The target is the ATP synthase epsilon chain from Planctomycetota, or possibly one domain of it: MSIRCVVVTPERTELDREAEFVALPMFDGELGVLNGRAPMIGRLGFGVLRLQTTAGPERYFVDGGFAQVENDLVSILTARAIPVDMLNTDEASKSLADALALPSDTPEQSQIKDAAVRRARGQLRASR

The starting design is a minibinder of 63 residues: MKIPDVDFEDFNLPELREFVKLLIEFFGKKIGNDDEISEEEKKEAEKQLDELVSDLVKEELKQ

Modelled complex:
């Protein structure tokens, strides 16, 4: 039995694939999903969604959100899902520089800066 | 900022997609900010999110 992986963004259903394996970039670490995985829901980080399909590997950068596993369906809600081949390293590097320049004088500012830095670093790693 | 009790069968496709944006914004803030809510409230929010995602994706796939 395979897994069905569906990625939904506010603009469209970005992806609907059958896969033998899905690697989810969860906020607290990478999570692998095979057929028969127990139900779960959790927060996505800024990282690479990897699918092993019958047509080969596919890799997408996902911009946070949530992942749910239920009945061999992996449901991903994210702000963006971009094939890693389409990422721009120069843009990711600029975003990292901008994120590092954010103020961190208050706890709230520090949380905003940390998230922006993590997003930019994730995008930069995925673009390389 | 309250998410209403929602029956997705009444939503058209653009409404379902706008709701995806709401889910990401609303629950990302609630679940990602441990300082603002108790562990019990966090578990309840995760349960609500789990149910909403299941229903939303089922409606998206009907299209």
């Amino acid at each position: 039995m395979s897994i069905r992986c569906v990625v939904v963004t506010p603009e469209r259903t970005e992806l609907d694939r059958e896969a033998e394996f899905v690697a989810l970039p969860m906020f607290d670490g990478e999570l692998g999903v095979l057929n028969g995985r127990a139900p779960m829901i959790g927060r996505l980080g800024f990282g690479v969604l990897r699918l092993q399909t019958t047509a080969g590997p596919e890799r997408y950068f996902v911009d946070g959100g949530f992942a749910q596993v239920e009945n061999d369906l992996v449901s991903i809600l994210t702000a963006r899902a971009i094939p890693v081949d389409m990422l721009n390293t120069d843009e990711a590097s600029k975003s990292l520089a901008d994120a590092l320049a954010l103020p961190s004088d208050t706890p709230e500012q520090s949380q905003i800066k940390d998230a922006a830095v993590r997003r930019a670093r994730g995008q930069l790693r995925a673009s390389r | 900022m309250k998410i209403p009790d929602v029956d997705f069968e009444d939503f058209n496709l653009p409404e379902l997609r706008e709701f995806v944006k709401l889910l990401i914004e609303f629950f990302g803030k609630k679940i990602g900010n441990d300082d603002e809510i108790s562990e019990e409230e966090k578990k309840e929010a995760e349960k609500q999110l789990d149910e909403l995602v299941s229903d939303l994706v089922k409606e998206e796939l009907k299209q």

The site lies mainly on the target's strands, where Val6, Val8, Ile41, Phe66 and Leu77 offer nonpolar surface and Thr13, Gln68 and Glu70 offer hydrogen bonds. Binder helix 1 covers the target's Pro10–Glu11 loop and extends to Phe66, while helix 2 runs from target Ile41 past Gln68 to Val6.

All structures and outcomes here are computed predictions, untested by experiment. Each trial modifies the template, the best design so far, and is compared with it.

## Trial 1: E60I

Binder Glu60, in helix 2, rests against target Val8 and hydrogen-bonds to Thr13. With E60I, the design is predicted to bind better and becomes the template. Ile60 only grazes those two residues, while binder Ile24 gains contact with target Pro10 and binder Leu61 loses target Arg4. These contacts do not readily explain the improvement.

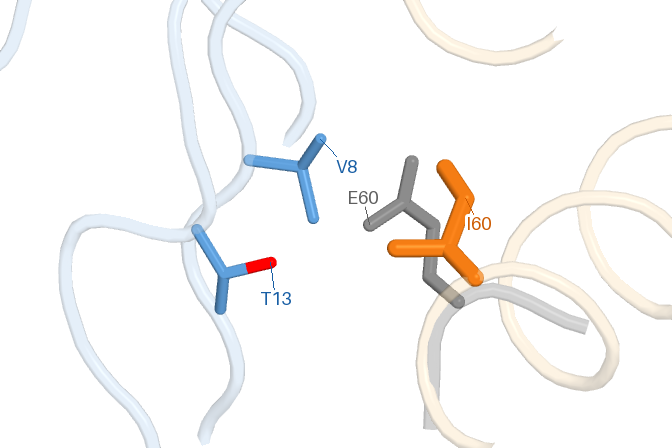
E60I beside target Val8 and Thr13, with the old side chain gray, the new one orange and target residues blue. Each close-up shows one of several predicted models, with close polar atoms joined by dashes; the discussion ignores those that don't recur across predictions.

## Trial 2: V53L and L61W

In helix 2, Val53 contacts target Phe66, Gln68 and Leu77, and Leu61 contacts target Val6. The V53L and L61W variant is predicted to bind far worse. It has no reliable placement on the target, and either larger side chain could be disturbing the fit.

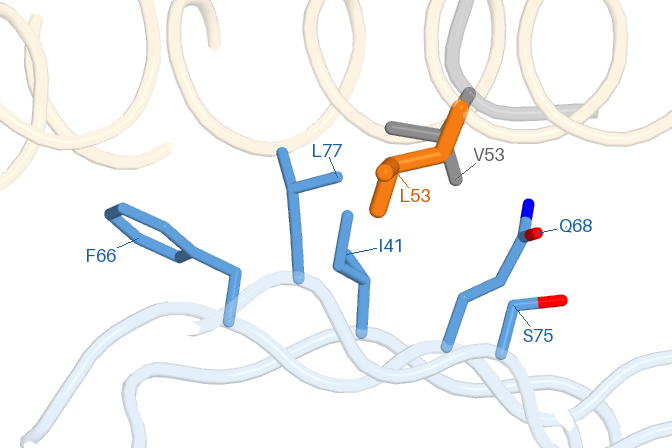
V53L with target Ile41, Phe66, Gln68 and Leu77.

## Trial 3: V53Y

V53Y puts an aromatic ring where the binder's valine meets target Phe66, Gln68 and Leu77. Predicted binding is reduced. Tyr53 keeps these partners, adds target Ile41 and Ser75, and hydrogen-bonds to the target backbone, but binder Val20 loses target Val8 and Leu77. The ring may make its contacts at the expense of helix 1.

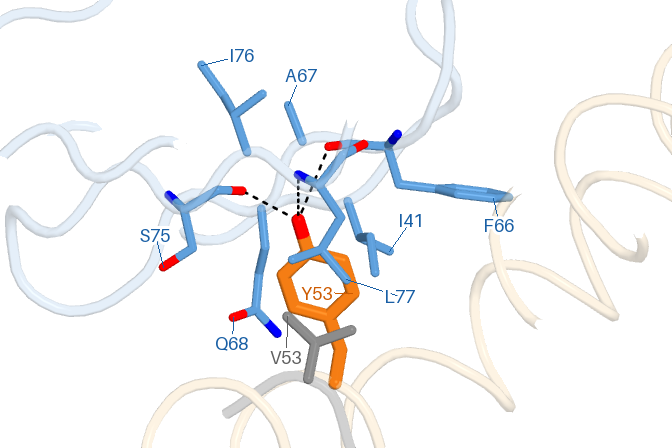
V53Y with target Ile41, Phe66, Gln68, Ser75 and Leu77.

## Trial 4: L23V and I24H

These substitutions alter helix 1, where Leu23 touches target Phe66 and Ile24 touches target Pro10, Leu77 and Thr78. The predicted effect is strongly negative, and no dependable complex emerges. Shortening one side chain and making its neighbor more polar could each weaken this hydrophobic patch.

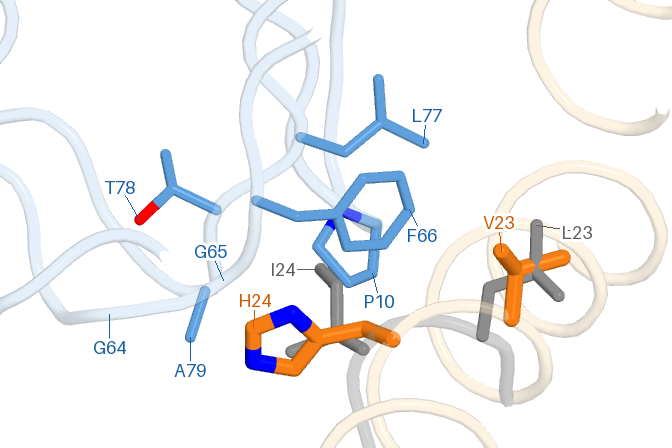
L23V and I24H, overlaid on the template's pose, near target Pro10, Phe66, Leu77 and Thr78.

## Trial 5: V53L and L61Q

V53L again replaces the valine facing target Phe66, Gln68 and Leu77, now with L61Q at the leucine facing target Val6. The variant scores below the template. Leu53 loses Phe66 and Gln61 keeps Val6, while binder Leu23 and Ile31 gain target Leu77 and Phe66, respectively. Leucine may be the wrong shape here, although its effect is not isolated. The milder loss than in trial 2 indicates that, alongside Leu53, position 61 tolerates glutamine better than tryptophan.

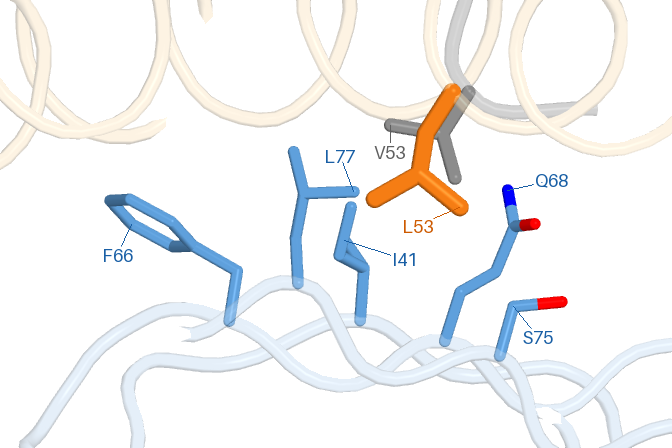
V53L among target Ile41, Phe66, Gln68, Ser75 and Leu77.

## Trial 6: D50S

Binder Asp50, in helix 2, touches target Ile41, hydrogen-bonds to Gln68 and sits near the like charge of Glu70. D50S leaves predicted binding essentially unchanged. Serine keeps the bonds to Gln68 but gives up Ile41, and binder Leu49 loses target Phe66. Relief of charge repulsion may offset the lost packing. The template keeps Asp50.

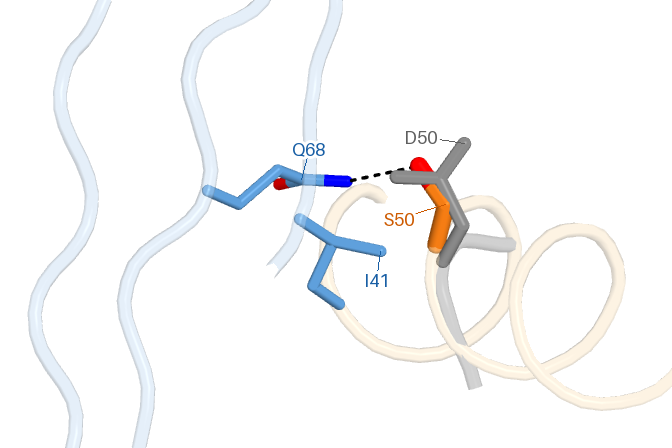
D50S with target Ile41 and Gln68.

## Trial 7: L56M

L56M replaces a helix 2 leucine that only brushes target Leu77. The variant is predicted to bind more weakly. Met56 settles against Leu77, while binder Ile24 loses both that residue and target Pro10. The longer side chain possibly competes for surface that helix 1 already uses.

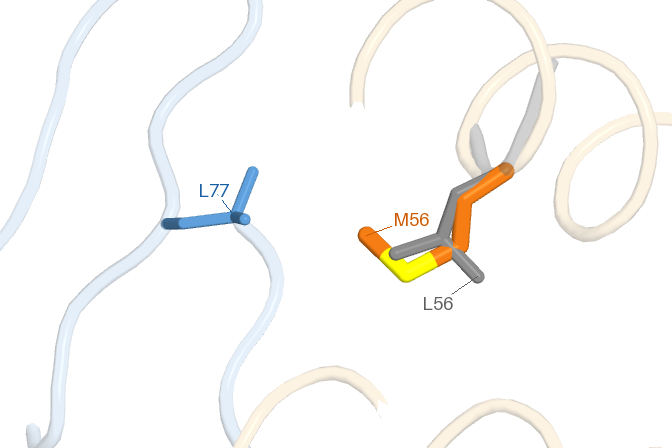
L56M beside target Leu77.

## Trial 8: L23D and L61Q

Binder Leu23 lies against target Phe66, and binder Leu61 against target Val6. With L23D and L61Q, predicted binding is sharply reduced, and the binder cannot be placed with confidence. Because L61Q is compatible with a bound pose in trial 5, a charge beside Phe66 is the likelier cause, though L23D is not tested alone.

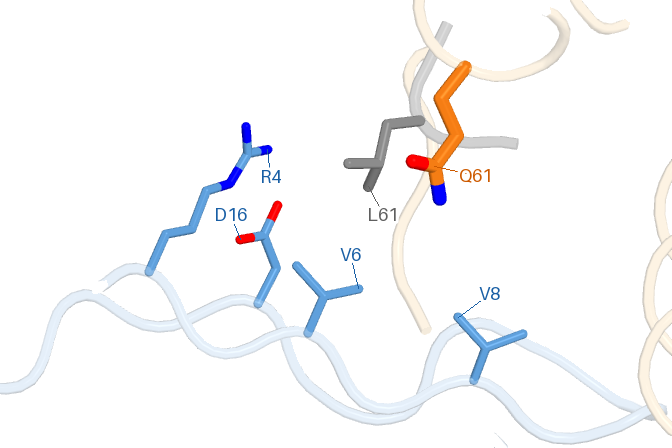
L61Q, overlaid on the template's pose, near target Arg4, Val6, Val8 and Asp16.

## Trial 9: R17F

Binder Arg17, in helix 1, lies along target Pro10 and Glu11. The R17F variant scores far below the template and yields no trustworthy pose. A rigid, uncharged ring probably suits this partly acidic loop less well than a flexible, positive side chain.

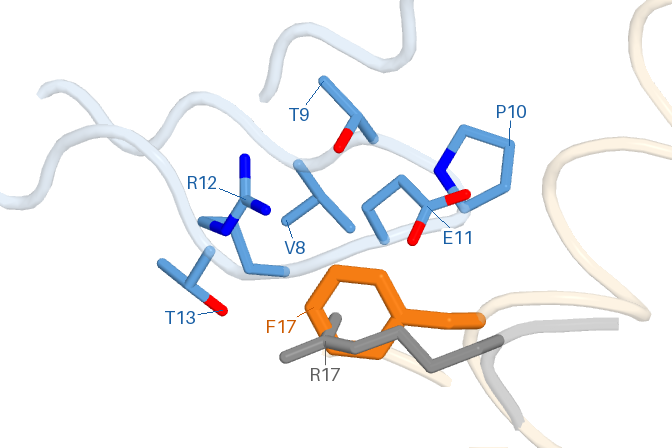
R17F, overlaid on the template's pose, near target Pro10, Glu11 and Arg12.

## Trial 10: V53R and L56Y

Binder Val53 meets target Phe66, Gln68 and Leu77, and binder Leu56 lightly touches the last of these. Together, V53R and L56Y have a strongly negative predicted effect, leaving the bound arrangement uncertain. A buried charge, crowding around Leu77, or both could be responsible.

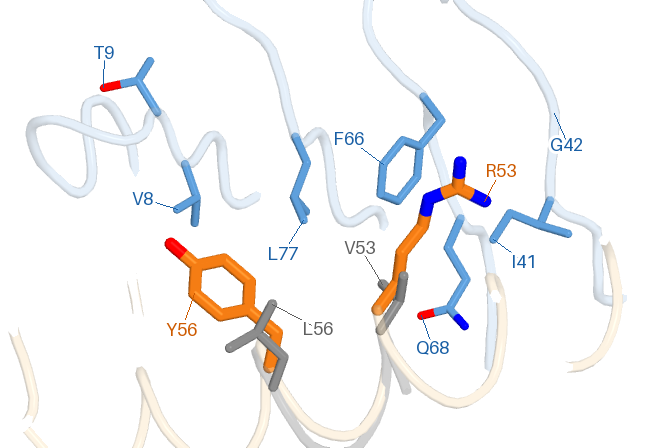
V53R and L56Y, overlaid on the template's pose, near target Val8, Ile41, Phe66, Gln68 and Leu77.

## Trial 11: G32Y

G32Y adds a side chain to helix 1, where glycine makes only marginal contact with target Arg43. Predicted binding is improved, and the substitution joins the template. Tyr32 lies against target Arg43 and Phe66, plausibly covering surface that glycine cannot reach. Meanwhile, binder Phe27 loses Phe66, and binder Ile24 exchanges target Pro10 for Gly65.

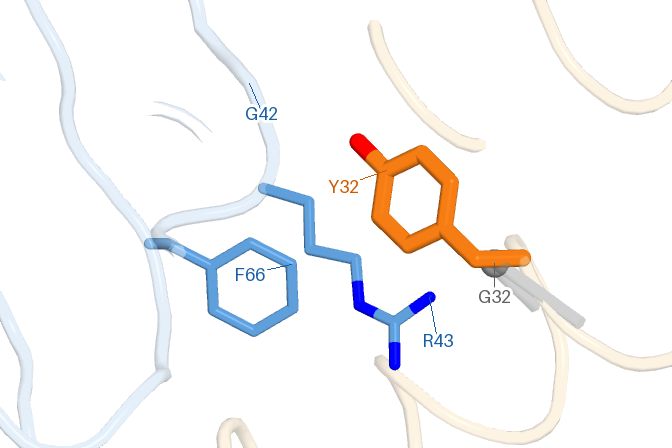
G32Y with target Gly42, Arg43 and Phe66.

## Trial 12: K21F

Binder Lys21, in helix 1, contacts target Pro10. The K21F variant is predicted to bind worse. Phe21 spreads over target Val8, Thr9, Pro10, Leu77 and Thr78, and other binder residues also gain contacts, but binder Val20 loses Val8, Pro10 and Leu77. As in trial 3, a large ring appears to displace existing packing.

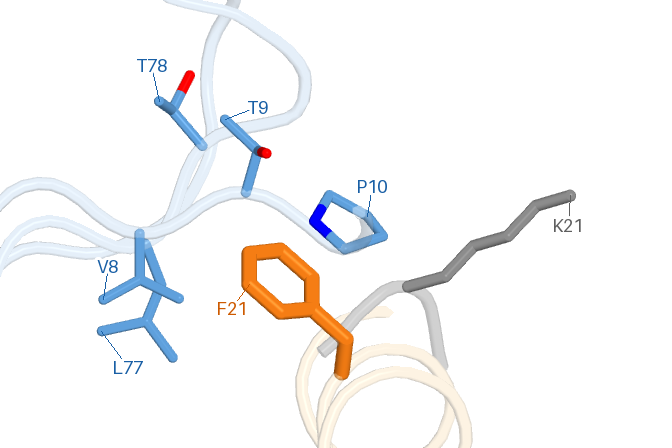
K21F with target Val8, Thr9, Pro10, Leu77 and Thr78.

## Trial 13: D50H

D50H replaces the binder aspartate that touches target Ile41 and hydrogen-bonds to Gln68. The variant scores about level with the template and is not carried forward. His50 preserves those interactions and adds target Met40 and Glu70. Aspartate, serine and histidine all bond to Gln68, which may be why they perform alike.

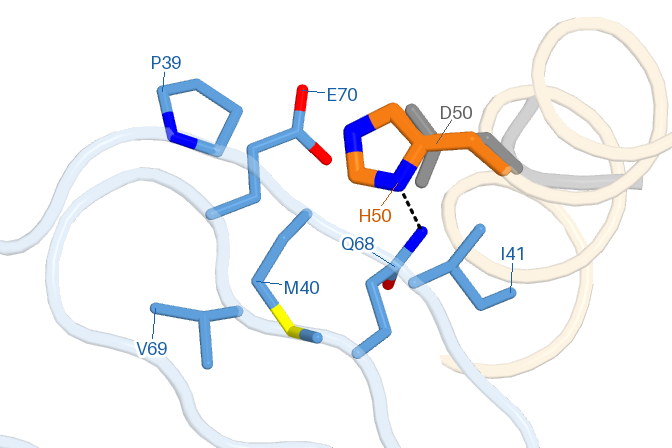
D50H with target Met40, Ile41, Gln68 and Glu70.

## Trial 14: G28E and D35P

Binder Gly28, in helix 1, scarcely reaches target Phe66, and Asp35, in the binder's loop, has no consistent target partner. With G28E and D35P, the design is predicted to bind more tightly, and both enter the template. Glu28 forms a salt bridge with target Arg119, whereas Pro35 makes no persistent contact. Binder Phe27 regains Phe66, while binder Val20 and Ile24 lose target Val8 and Leu77, respectively. The charge pair, a steadier helix or a stiffer loop could each contribute, and the trial does not separate them.

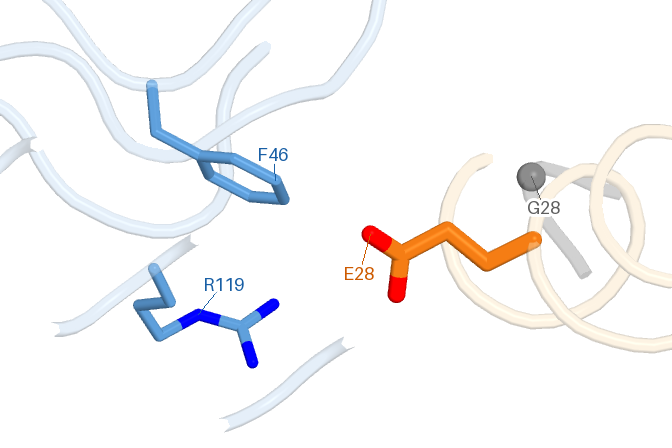
G28E, with the previous binder overlaid on the new pose, near target Phe46 and Arg119.

## Trial 15: V53I

In the current template, binder Val53 contacts target Ile41, Gln68 and Leu77. The predicted effect of V53I is positive, and it is retained. Ile53 keeps Gln68 and Leu77 and reaches target Phe66 in place of Ile41, which binder Asp50 also loses. Isoleucine preserves valine's beta branching and adds one carbon, so it may fill the space without crowding its neighbors.

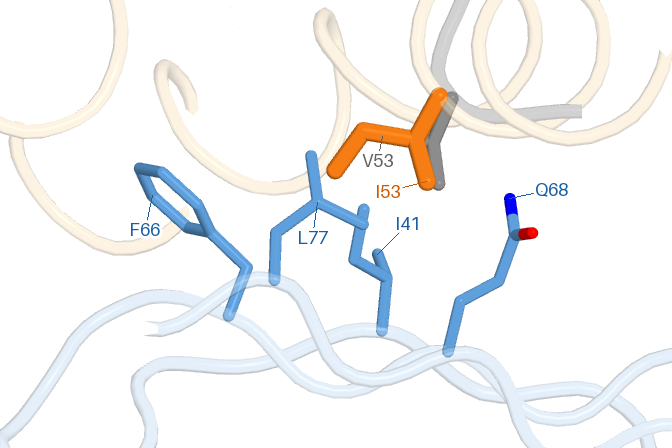
V53I with target Ile41, Phe66, Gln68 and Leu77.

## Trial 16: R17H

Binder Arg17 now contacts target Pro10, Glu11 and Arg12 and hydrogen-bonds to the Glu11 backbone. The R17H variant is predicted to bind much more weakly, with no reliable pose. Histidine, like phenylalanine, lacks arginine's reach and is mostly uncharged, which suggests that polarity alone is insufficient here.

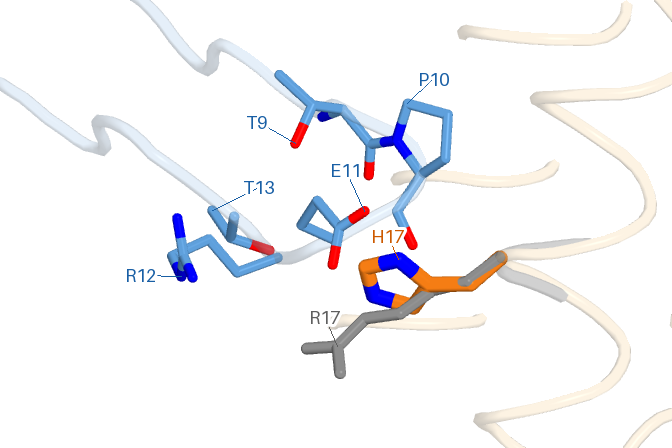
R17H, overlaid on the template's pose, near target Pro10, Glu11 and Arg12.

## Trial 17: K47V

Binder Lys47, in helix 2, only skims target Ile41. With K47V, predicted binding is about the same, and the template stands. Valine touches Ile41 just as lightly, and binder Ile24 loses contact with target Phe66. The position is probably too peripheral to matter much.

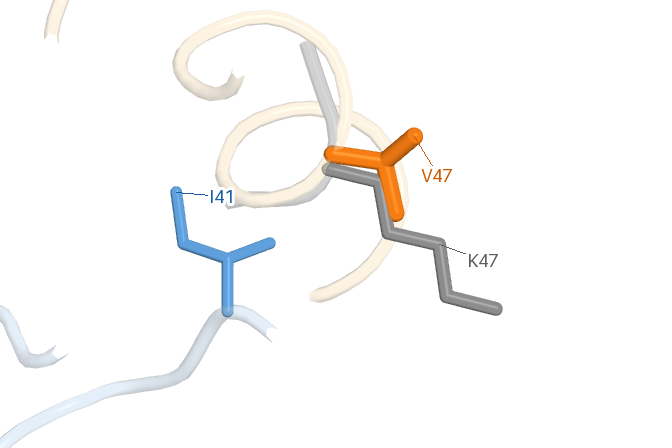
K47V beside target Ile41.

## The final design and the target's preferences

The best design, from trial 15, carries G28E, G32Y, D35P, V53I and E60I. It is predicted to bind far better than the start, with a confidently modelled interface.

Its sequence is: MKIPDVDFEDFNLPELREFVKLLIEFFEKKIYNDPEISEEEKKEAEKQLDELISDLVKEILKQ

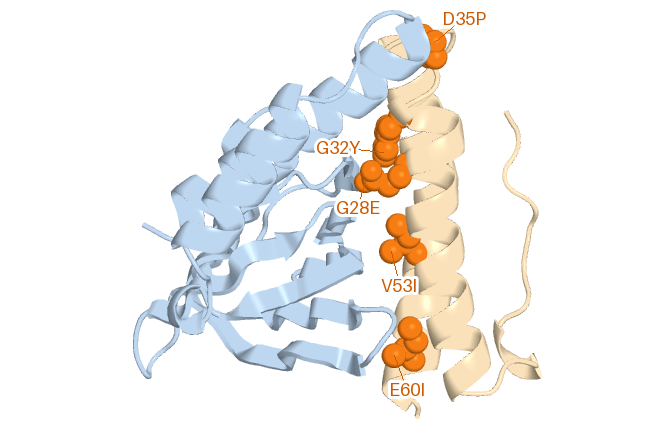
The final complex, with the target pale blue, the binder pale orange and side chains that differ from the start as orange spheres.

The predictions favor a closely fitted hydrophobic center over target Phe66 and Leu77, supplied by binder Val20, Leu23, Ile24, Phe27, Leu49 and Ile53. Position 53 does best with a compact, beta-branched side chain, and tyrosine at 32 extends the patch to target Arg43. Around this center, they favor binder Arg17 at the target's Pro10–Glu11 loop, isoleucine over glutamate at 60, and the combination of Pro35 with Glu28, which pairs with target Arg119. Binder position 50 accepts several polar residues that bond to target Gln68, and position 47 accepts lysine or valine.

The predictions disfavor rings in place of Arg17, as well as Phe21, Tyr53 and Met56, whose added contacts come with lost packing at binder Val20 or Ile24. Tryptophan at 61 and polar or charged residues at 23, 24 and 53 also appear unfavorable, although that evidence comes from paired substitutions. Added bulk is expected to help where it fills unused space, and to hurt where it displaces a well-fitted neighbor.